The target is the UPF0122 protein DCL13_05660 from Bacillota.

Target sequence: MLERFARVNLLYDFYGPLLTERQRRFMELHYQQDLSLGEIAATSGVTRQAVYDTLRRAEAALEEYEEKLGLVQRFTALRERIETAMRLVDGIPGCGEAVAELMRIGSSILGEEQAVPGKGGRIACSVVSPNGCRKRFKS

Starting minibinder: SEEIERGIDRVVERLARIHREMLDFLERMRDIMREYERQGIDVELIRRIIAIAESIIDELRRILRRGFGPERRIMRELAERYRREQ

Backbone model:
């Protein structure tokens, strides 16, 4: 059950732009804001059955997109590789900004944007050079 | 149909944004590695990070090659079908 919710959210984060506006709204209300079908129905002025039908069709579409395209599966693998890189960068003294940048990139792959706390970075590189390893990661 | 095309464009732009961000990250890590090499500091850890970043960038490039044409066609066909089957 929890695994199903997590999967639907991953699919939605990636393929959600391909759904209709009504489908997206109901998906967000149910899967991201935790409203029941009855609550969505009341808020949206439709029957509970109409909400259920809309969600079921949206979920079927999301699953077929993934069946045909496989992009979420590929990005889950990419996210794992980014997490490996983050652990390695965390082992380099003074490169906390690199870790923060990798965290942001990893979050953006699945459509999640999280502010990385500024105090979680490692101290800037202690090795001094004309260019310094304190270069900011900017894109 | 215009709504569908905007949805497809948003999916593709997200991939392109991530690709650009990974390229920028790779260049920053290469700069760090070159500086450490100049100073005689061990770069094996940085080299592993660069290899990972390169493999990610190559996978994103393969996905984005050909302007994402076959994938756009699939997305378009499915989106149109699901809208008609309501």
């Amino acid at each position: 059950m929890l695994e199903r919710f997590a999967r639907v959210n991953l699919l939605y984060d990636f393929y959600g732009p391909l759904l209709t506006e009504r489908q997206r709204r109901f998906m967000e209300l149910h899967y991201q804001q935790d409203l029941s079908l009855g609550e969505i129905a009341a808020t949206s002025g439709v029957t509970r059955q109409a909400v259920y039908d809309t969600l079921r069709r949206a979920e079927a579409a999301l699953e077929e997109y993934e069946e045909k395209l496989g992009l979420v599966q590929r990005f889950t693998a990419l996210r794992e590789r980014i997490e490996t890189a983050m652990r390695l960068v965390d082992g380099i003294p003074g490169c906390g900004e690199a870790v923060a940048e990798l965290m942001r990139i990893g979050s953006s792959i699945l459509g999640e944007e999280q502010a990385v706390p500024g105090k979680g970075g490692r101290i800037a590189c202690s090795v001094v050079s004309p260019n310094g390893c304190r270069k900011r990661f900017k894109s | 149909s215009e709504e569908i095309e905007r949805g497809i464009d948003r999916v593709v732009e997200r991939l392109a944004r991530i690709h650009r961000e990974m390229l920028d990250f790779l260049e920053r890590m290469r700069d760090i590695m070159r500086e450490y090499e100049r100073q005689g500091i061990d770069v094996e850890l940085i080299r592993r990070i660069i290899a990972i970043a390169e493999s990610i960038i190559d996978e994103l490039r393969r996905i984005l090659r050909r302007g994402f044409g076959p994938e756009r066609r699939i997305m378009r066909e499915l989106a149109e079908r699901y809208r008609r089957e309501q």

Nothing here was measured, and every structure and outcome came from a computer prediction.

## Step 1: Positions 21 and 63

We began with Glu21→Gln/Ile63→Leu. The binder's Glu21, in helix 1, formed a salt bridge with target Arg104 and touched Ile105, while Ile63, in helix 2, rested against target Arg74.

Predicted affinity was essentially unchanged, so the starting design remained our baseline. Gln21 gave up the salt bridge but still met Ile105, and Leu63 still reached Arg74. The charge pair seemed dispensable.

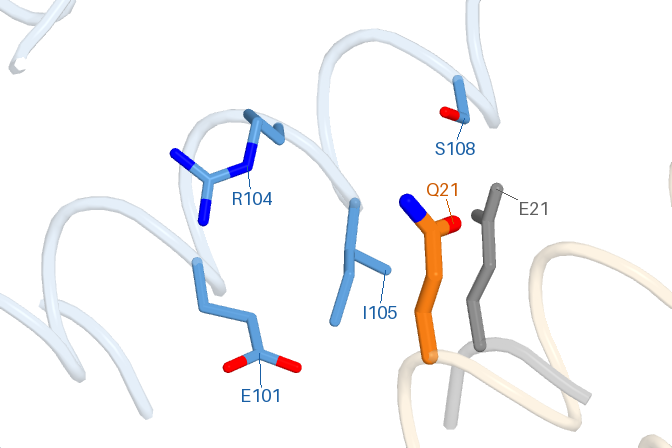
Glu21→Gln near target Arg104 and Ile105, with the old side chain gray, the new one orange and target residues blue. The close-ups each come from a single predicted structure, whose polar contacts are dashed; only those that persist from model to model count as bonds in the text.

## Step 2: Positions 82 and 83

Next came Tyr82→Ser/Arg83→Gln in helix 3. Tyr82 lay against target Ala60, Ala61 and Glu64, with hydrogen bonds to Arg57, Ala60 and Glu64. Arg83 touched target Thr20 and hydrogen-bonded to the backbone of Leu18 and Leu19.

The modelled interface held level, and we kept the baseline. Ser82 only grazed the target and Gln83 had no lasting partner. A new salt bridge between binder Arg17 and target Glu113 may have compensated, or this end may have contributed little.

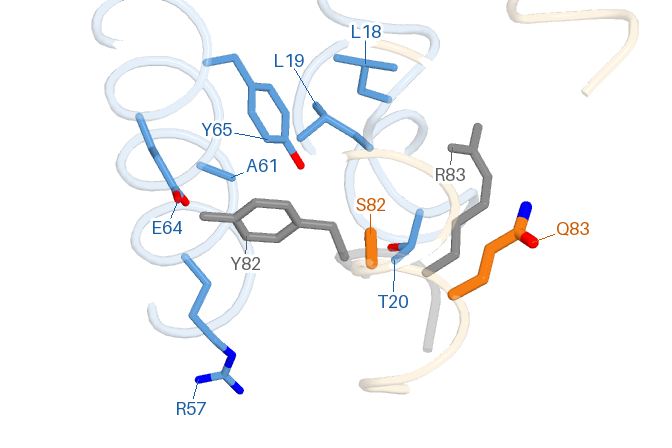
Tyr82→Ser/Arg83→Gln beside target Leu18, Thr20, Arg57 and Glu64.

## Step 3: Positions 36 and 86

Tyr36→Lys/Gln86→Met altered a helix 1 residue that leaned on target Ile92 and a terminal residue that brushed target Thr20, Gln23 and Arg57.

The pair was expected neither to help nor to hurt, and was dropped. Lys36 merely skimmed target Pro93, while Met86 settled against Thr20. One nonpolar contact may have replaced another.

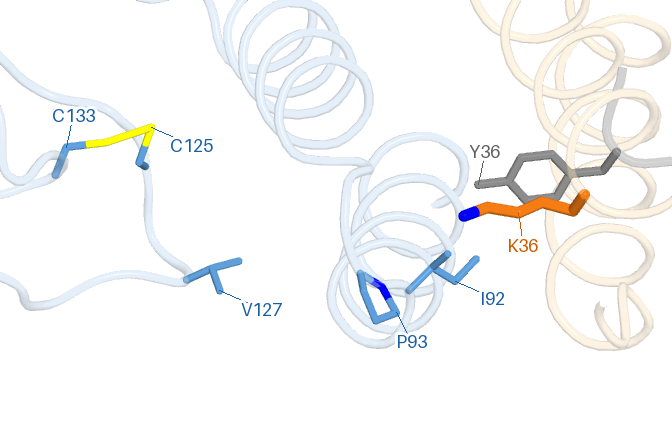
Tyr36→Lys near target Ile92 and Pro93.

## Step 4: Position 86

Gln86→Asp put a negative side chain at the binder's tip, where glutamine had only faintly touched target Thr20, Gln23 and Arg57.

No real change in affinity was predicted, so glutamine stayed. Asp86 did form a salt bridge with Arg57, but an ion pair at a mobile chain end probably gains little over contact with water.

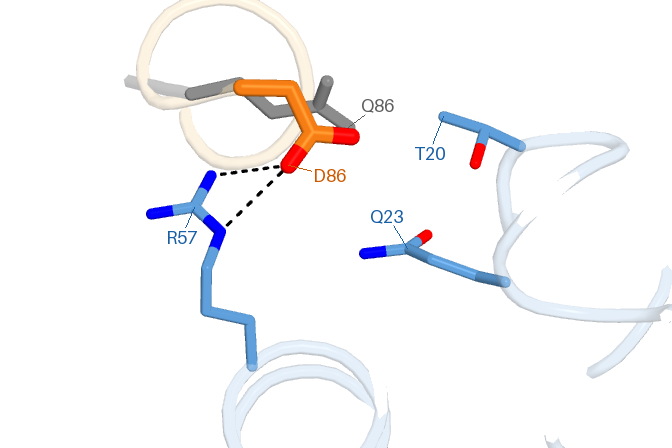
Gln86→Asp with target Thr20, Gln23 and Arg57.

## Step 5: Position 35

Glu35→Lys reversed the charge of a helix 1 residue that had no steady partner on the target.

The modelled complex was about as stable as before, and the baseline stood. Lys35 found no partner either, which likely made its charge unimportant.

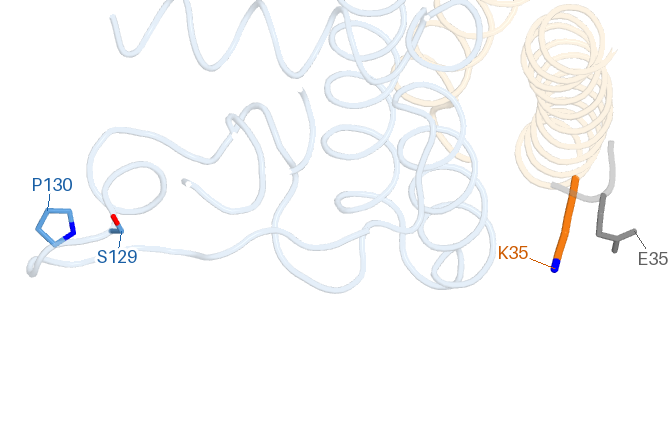
Glu35→Lys with target Ser129 and Pro130.

## Step 6: Position 45

In helix 2, Leu45→Phe enlarged a side chain that sat against target Leu88 and Ile92.

This was predicted to make little difference and was not retained. Phe45 kept Ile92 but lost Leu88, and the neighbouring binder Ile46 came away from Ile92. The patch apparently tolerated a ring without rewarding it.

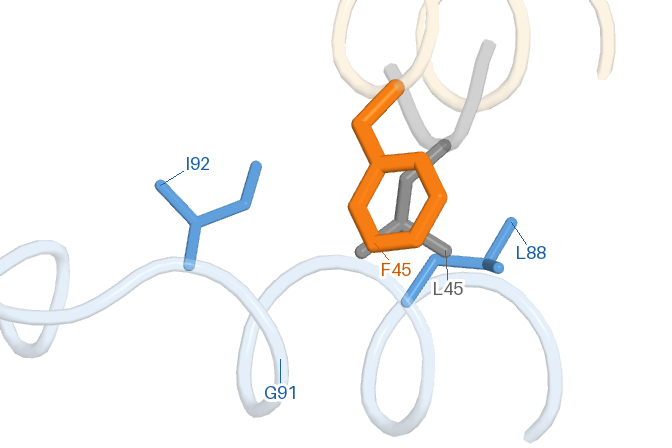
Leu45→Phe beside target Leu88, Gly91 and Ile92.

## Step 7: Position 25

Phe25→Ala removed a ring from helix 1 that had pressed against target Glu101, Leu102 and Ile105.

The mutation was predicted to stabilize the complex, and it entered the baseline. Ala25 touched only Ile105. Elsewhere, binder Leu15 reached target Leu71, Glu21 hydrogen-bonded to target Ser108, and Arg28 lay against target Glu101, although a few other contacts lapsed. The bulky ring may have kept the helix from seating comfortably.

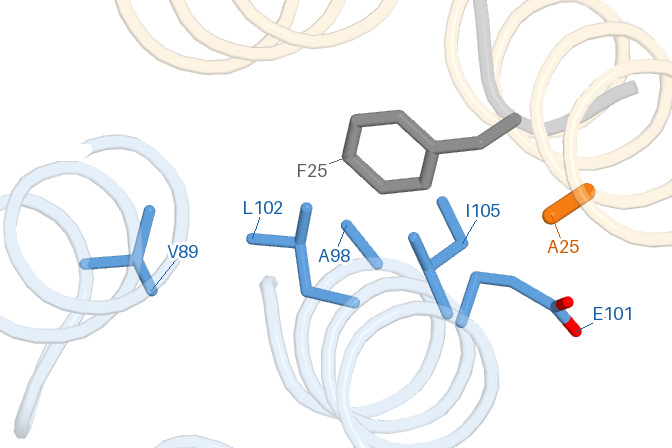
Phe25→Ala facing target Glu101, Leu102 and Ile105.

## Step 8: Position 18

Two turns earlier in that helix came Ile18→Thr. The isoleucine had contacted target Phe75, Ser108 and Ile109.

The modelled interface improved, and Thr18 joined Ala25 in the baseline. Threonine left Phe75, stayed against Ser108 and Ile109, and hydrogen-bonded to the Ser108 backbone. Binder Arg14 also gained a salt bridge with target Asp13. A small side chain with both a methyl and a hydroxyl plausibly suited this partly polar spot.

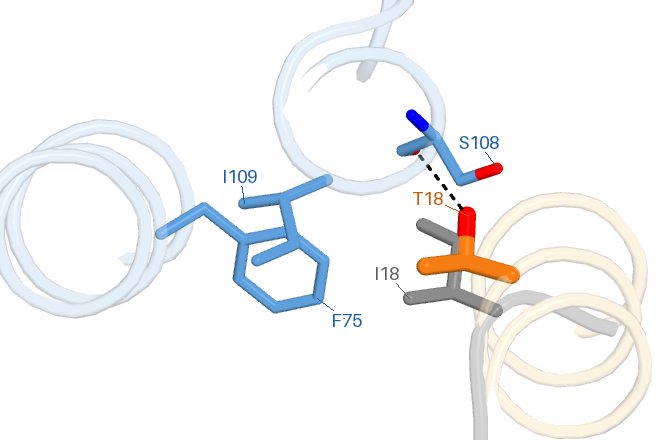
Ile18→Thr among target Phe75, Ser108 and Ile109.

## Step 9: Positions 18 and 81

We then tried Thr18→Gln/Arg81→Tyr. Thr18 nestled against target Ser108 and Ile109, with its hydrogen bond to the former, and Arg81 in helix 3 made a salt bridge with target Glu64.

Together they were expected to reduce affinity, and neither was kept. Gln18 hydrogen-bonded to the backbone of Ser108 and Ile109 but lost the snug packing, while Tyr81 made no steady contact. Either the lost packing or the lost salt bridge could have been responsible.

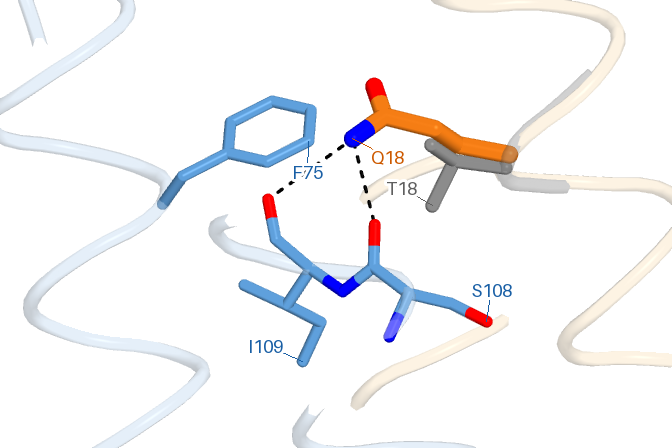
Thr18→Gln near target Phe75, Ser108 and Ile109.

## Step 10: Positions 14 and 15

Arg14→Lys/Leu15→Gln changed neighbours in helix 1. Arg14 paired with target Asp13, touched Phe14 and hydrogen-bonded to the Ile109 backbone. Leu15 lay among target Phe14, Leu71 and Phe75.

This combination was expected to enhance affinity, and both mutations were carried forward. The binder shifted on the target. Lys14 hydrogen-bonded to the Asp13 backbone and touched target Cys125, while Gln15 retained Phe14 and Leu71. Binder Thr18 left Ser108, but Met22 gained target Phe75 and Leu78, and Leu26 gained target Ile82. That new hydrophobic packing may explain the benefit, though neither mutation can be credited alone.

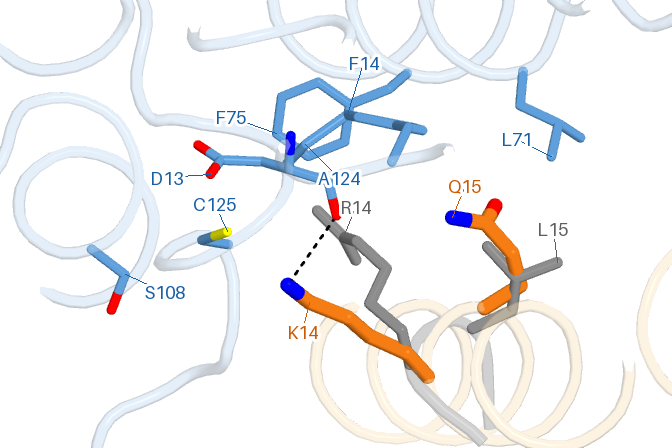
Arg14→Lys/Leu15→Gln near target Asp13, Phe14, Leu71, Phe75 and Cys125.

## Step 11: Position 78

Leu78→Ile, in the binder's helix 3, reshaped a side chain lying against target Glu64, Tyr65 and Lys68.

Predicted stability hardly moved, and leucine stayed. Ile78 reached the same residues, suggesting that either isomer could cover this surface.

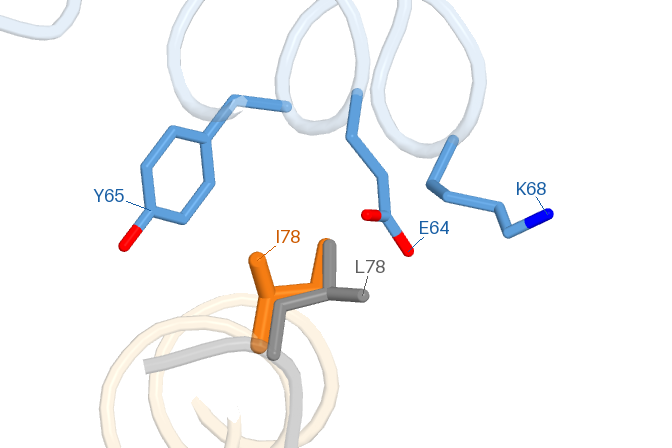
Leu78→Ile against target Glu64, Tyr65 and Lys68.

## Step 12: Positions 15 and 78

Gln15→Ile/Leu78→Ile combined that swap, beside target Glu64, Tyr65 and Lys68, with replacement of the glutamine touching target Phe14 and Leu71.

The modelled interface deteriorated sharply, and the baseline was retained. Ile78 kept its partners, but Ile15 traded Leu71 for target Phe75 and the binder moved. Binder Met22 lost target Phe75 and Leu78, and Lys14 lost its hydrogen bond to Asp13.

Because Leu78→Ile alone had been neutral, Ile15 was the likelier cause. Leucine had served here earlier, so the trouble may have been branching close to the backbone, or a nonpolar group competing with Met22 for Phe75.

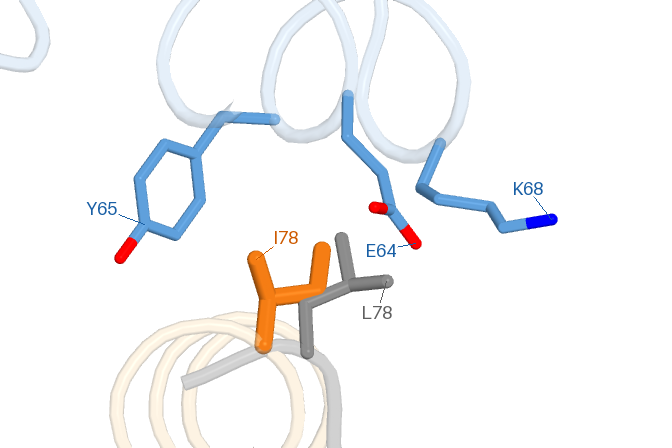
Leu78→Ile with target Glu64, Tyr65 and Lys68.

## Step 13: Position 56

Ile56→Val trimmed a helix 2 residue that contacted target Arg81 and Ile82.

The effect on predicted affinity was negligible, so we kept isoleucine. Val56 reached only Arg81, while binder Glu59 picked up target Leu78, perhaps offsetting the loss.

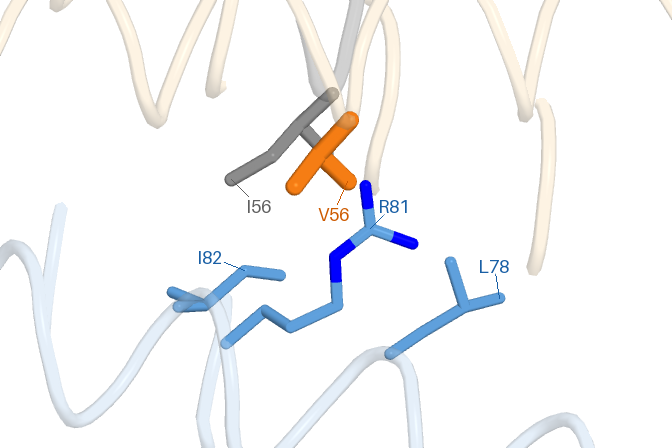
Ile56→Val near target Leu78, Arg81 and Ile82.

## Step 14: Position 24

Asp24→Arg reversed a charge in helix 1, at a position with no persistent target contact.

The modelled interface fared about the same, and the mutation was set aside. Arg24 was equally unengaged, presumably because it faced solvent.

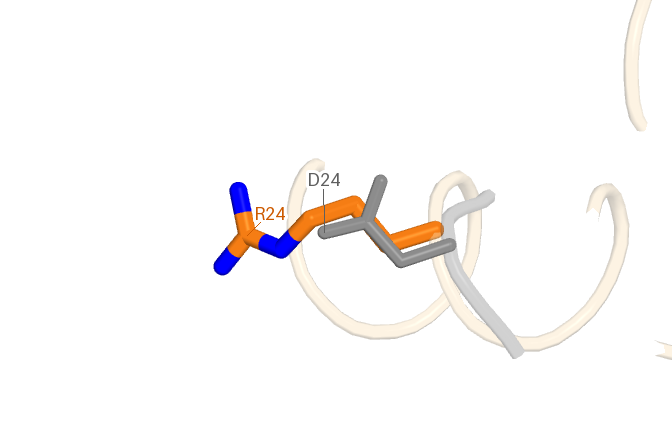
Asp24→Arg, with no target residue close enough to draw.

## Step 15: Position 48

Arg48→Glu switched the charge of a helix 2 side chain resting on target Leu88.

It was predicted neither to stabilize nor to destabilize the complex, leaving the baseline in place. Glu48 also rested on Leu88, so the contact probably relied on the hydrocarbon stretch that both side chains share.

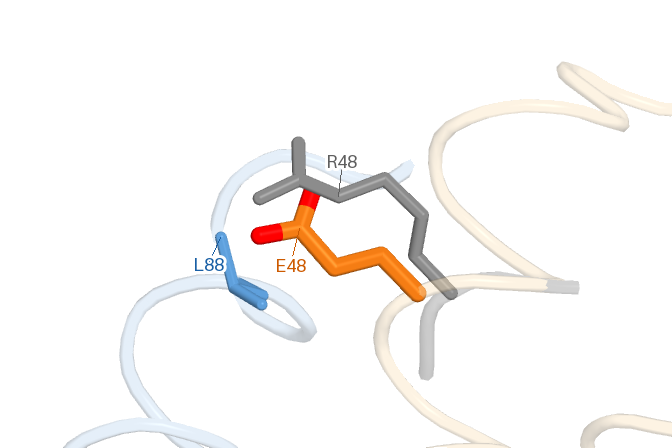
Arg48→Glu beside target Leu88.

## Step 16: Position 32

Ile32→Ser put a small polar group in helix 1, where isoleucine had met target Glu97 and Ala98.

Expected affinity stayed roughly level, and Ile32 remained. Serine scarcely reached Ala98, binder Tyr36 lost target Ile92, and Leu45 lost target Gly91. The contacts did not explain why these losses cost so little.

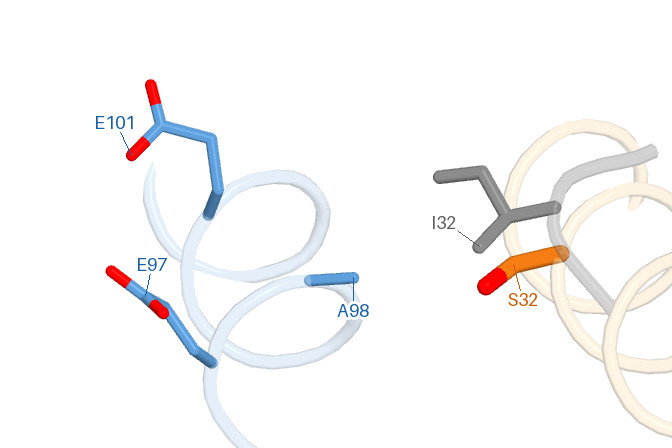
Ile32→Ser near target Glu97, Ala98 and Glu101.

## What the predictions favored

The best design carried Arg14→Lys/Leu15→Gln/Ile18→Thr/Phe25→Ala, all in helix 1. Its modelled interface was far superior to the starting one and was predicted with confidence.

Final minibinder: SEEIERGIDRVVEKQARTHREMLDALERMRDIMREYERQGIDVELIRRIIAIAESIIDELRRILRRGFGPERRIMRELAERYRREQ

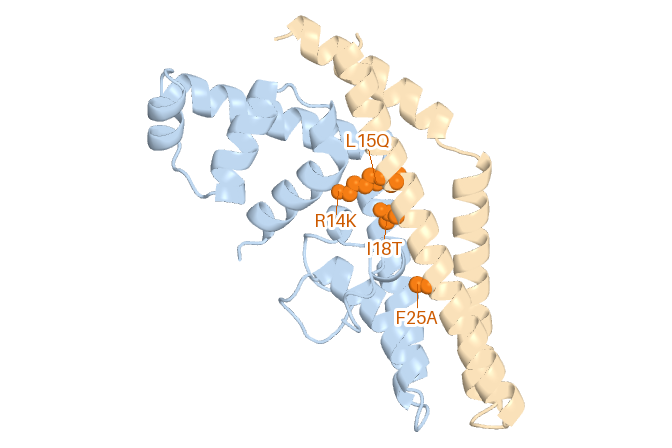
The final complex, with the target pale blue, the binder pale orange and the side chains that differ from the start as orange spheres.

The predictions favored a close fit along the binder's helix 1. That meant a small residue at 25, facing target Ile105, and threonine at 18, which ended up against target Phe75. Lys14 and Gln15 were favored as a pair, beside target Asp13, Phe14 and Leu71. In that arrangement the binder's hydrophobic Met22 and Leu26 reached the patch formed by target Phe75, Leu78 and Ile82.

Helix 2 supplied nonpolar side chains at 45, 46 and 49 for the target's surface around Leu88 and Ile92. Helix 3 placed Met75 on target Leu18 and Leu69, leucine or isoleucine at 78 on target Tyr65, and Arg81 opposite target Glu64. Of these positions, only 45 and 78 were varied alone.

The models argued against a bulky ring at binder position 25, against Gln18 combined with Tyr81, and most strongly against the variant carrying Ile15. Charge reversals at 24, 35 and 48 and an added salt bridge at the tip brought no predicted gain. This target appeared to reward side chains that let helix 1 seat well, even when they were smaller or more polar than those they replaced.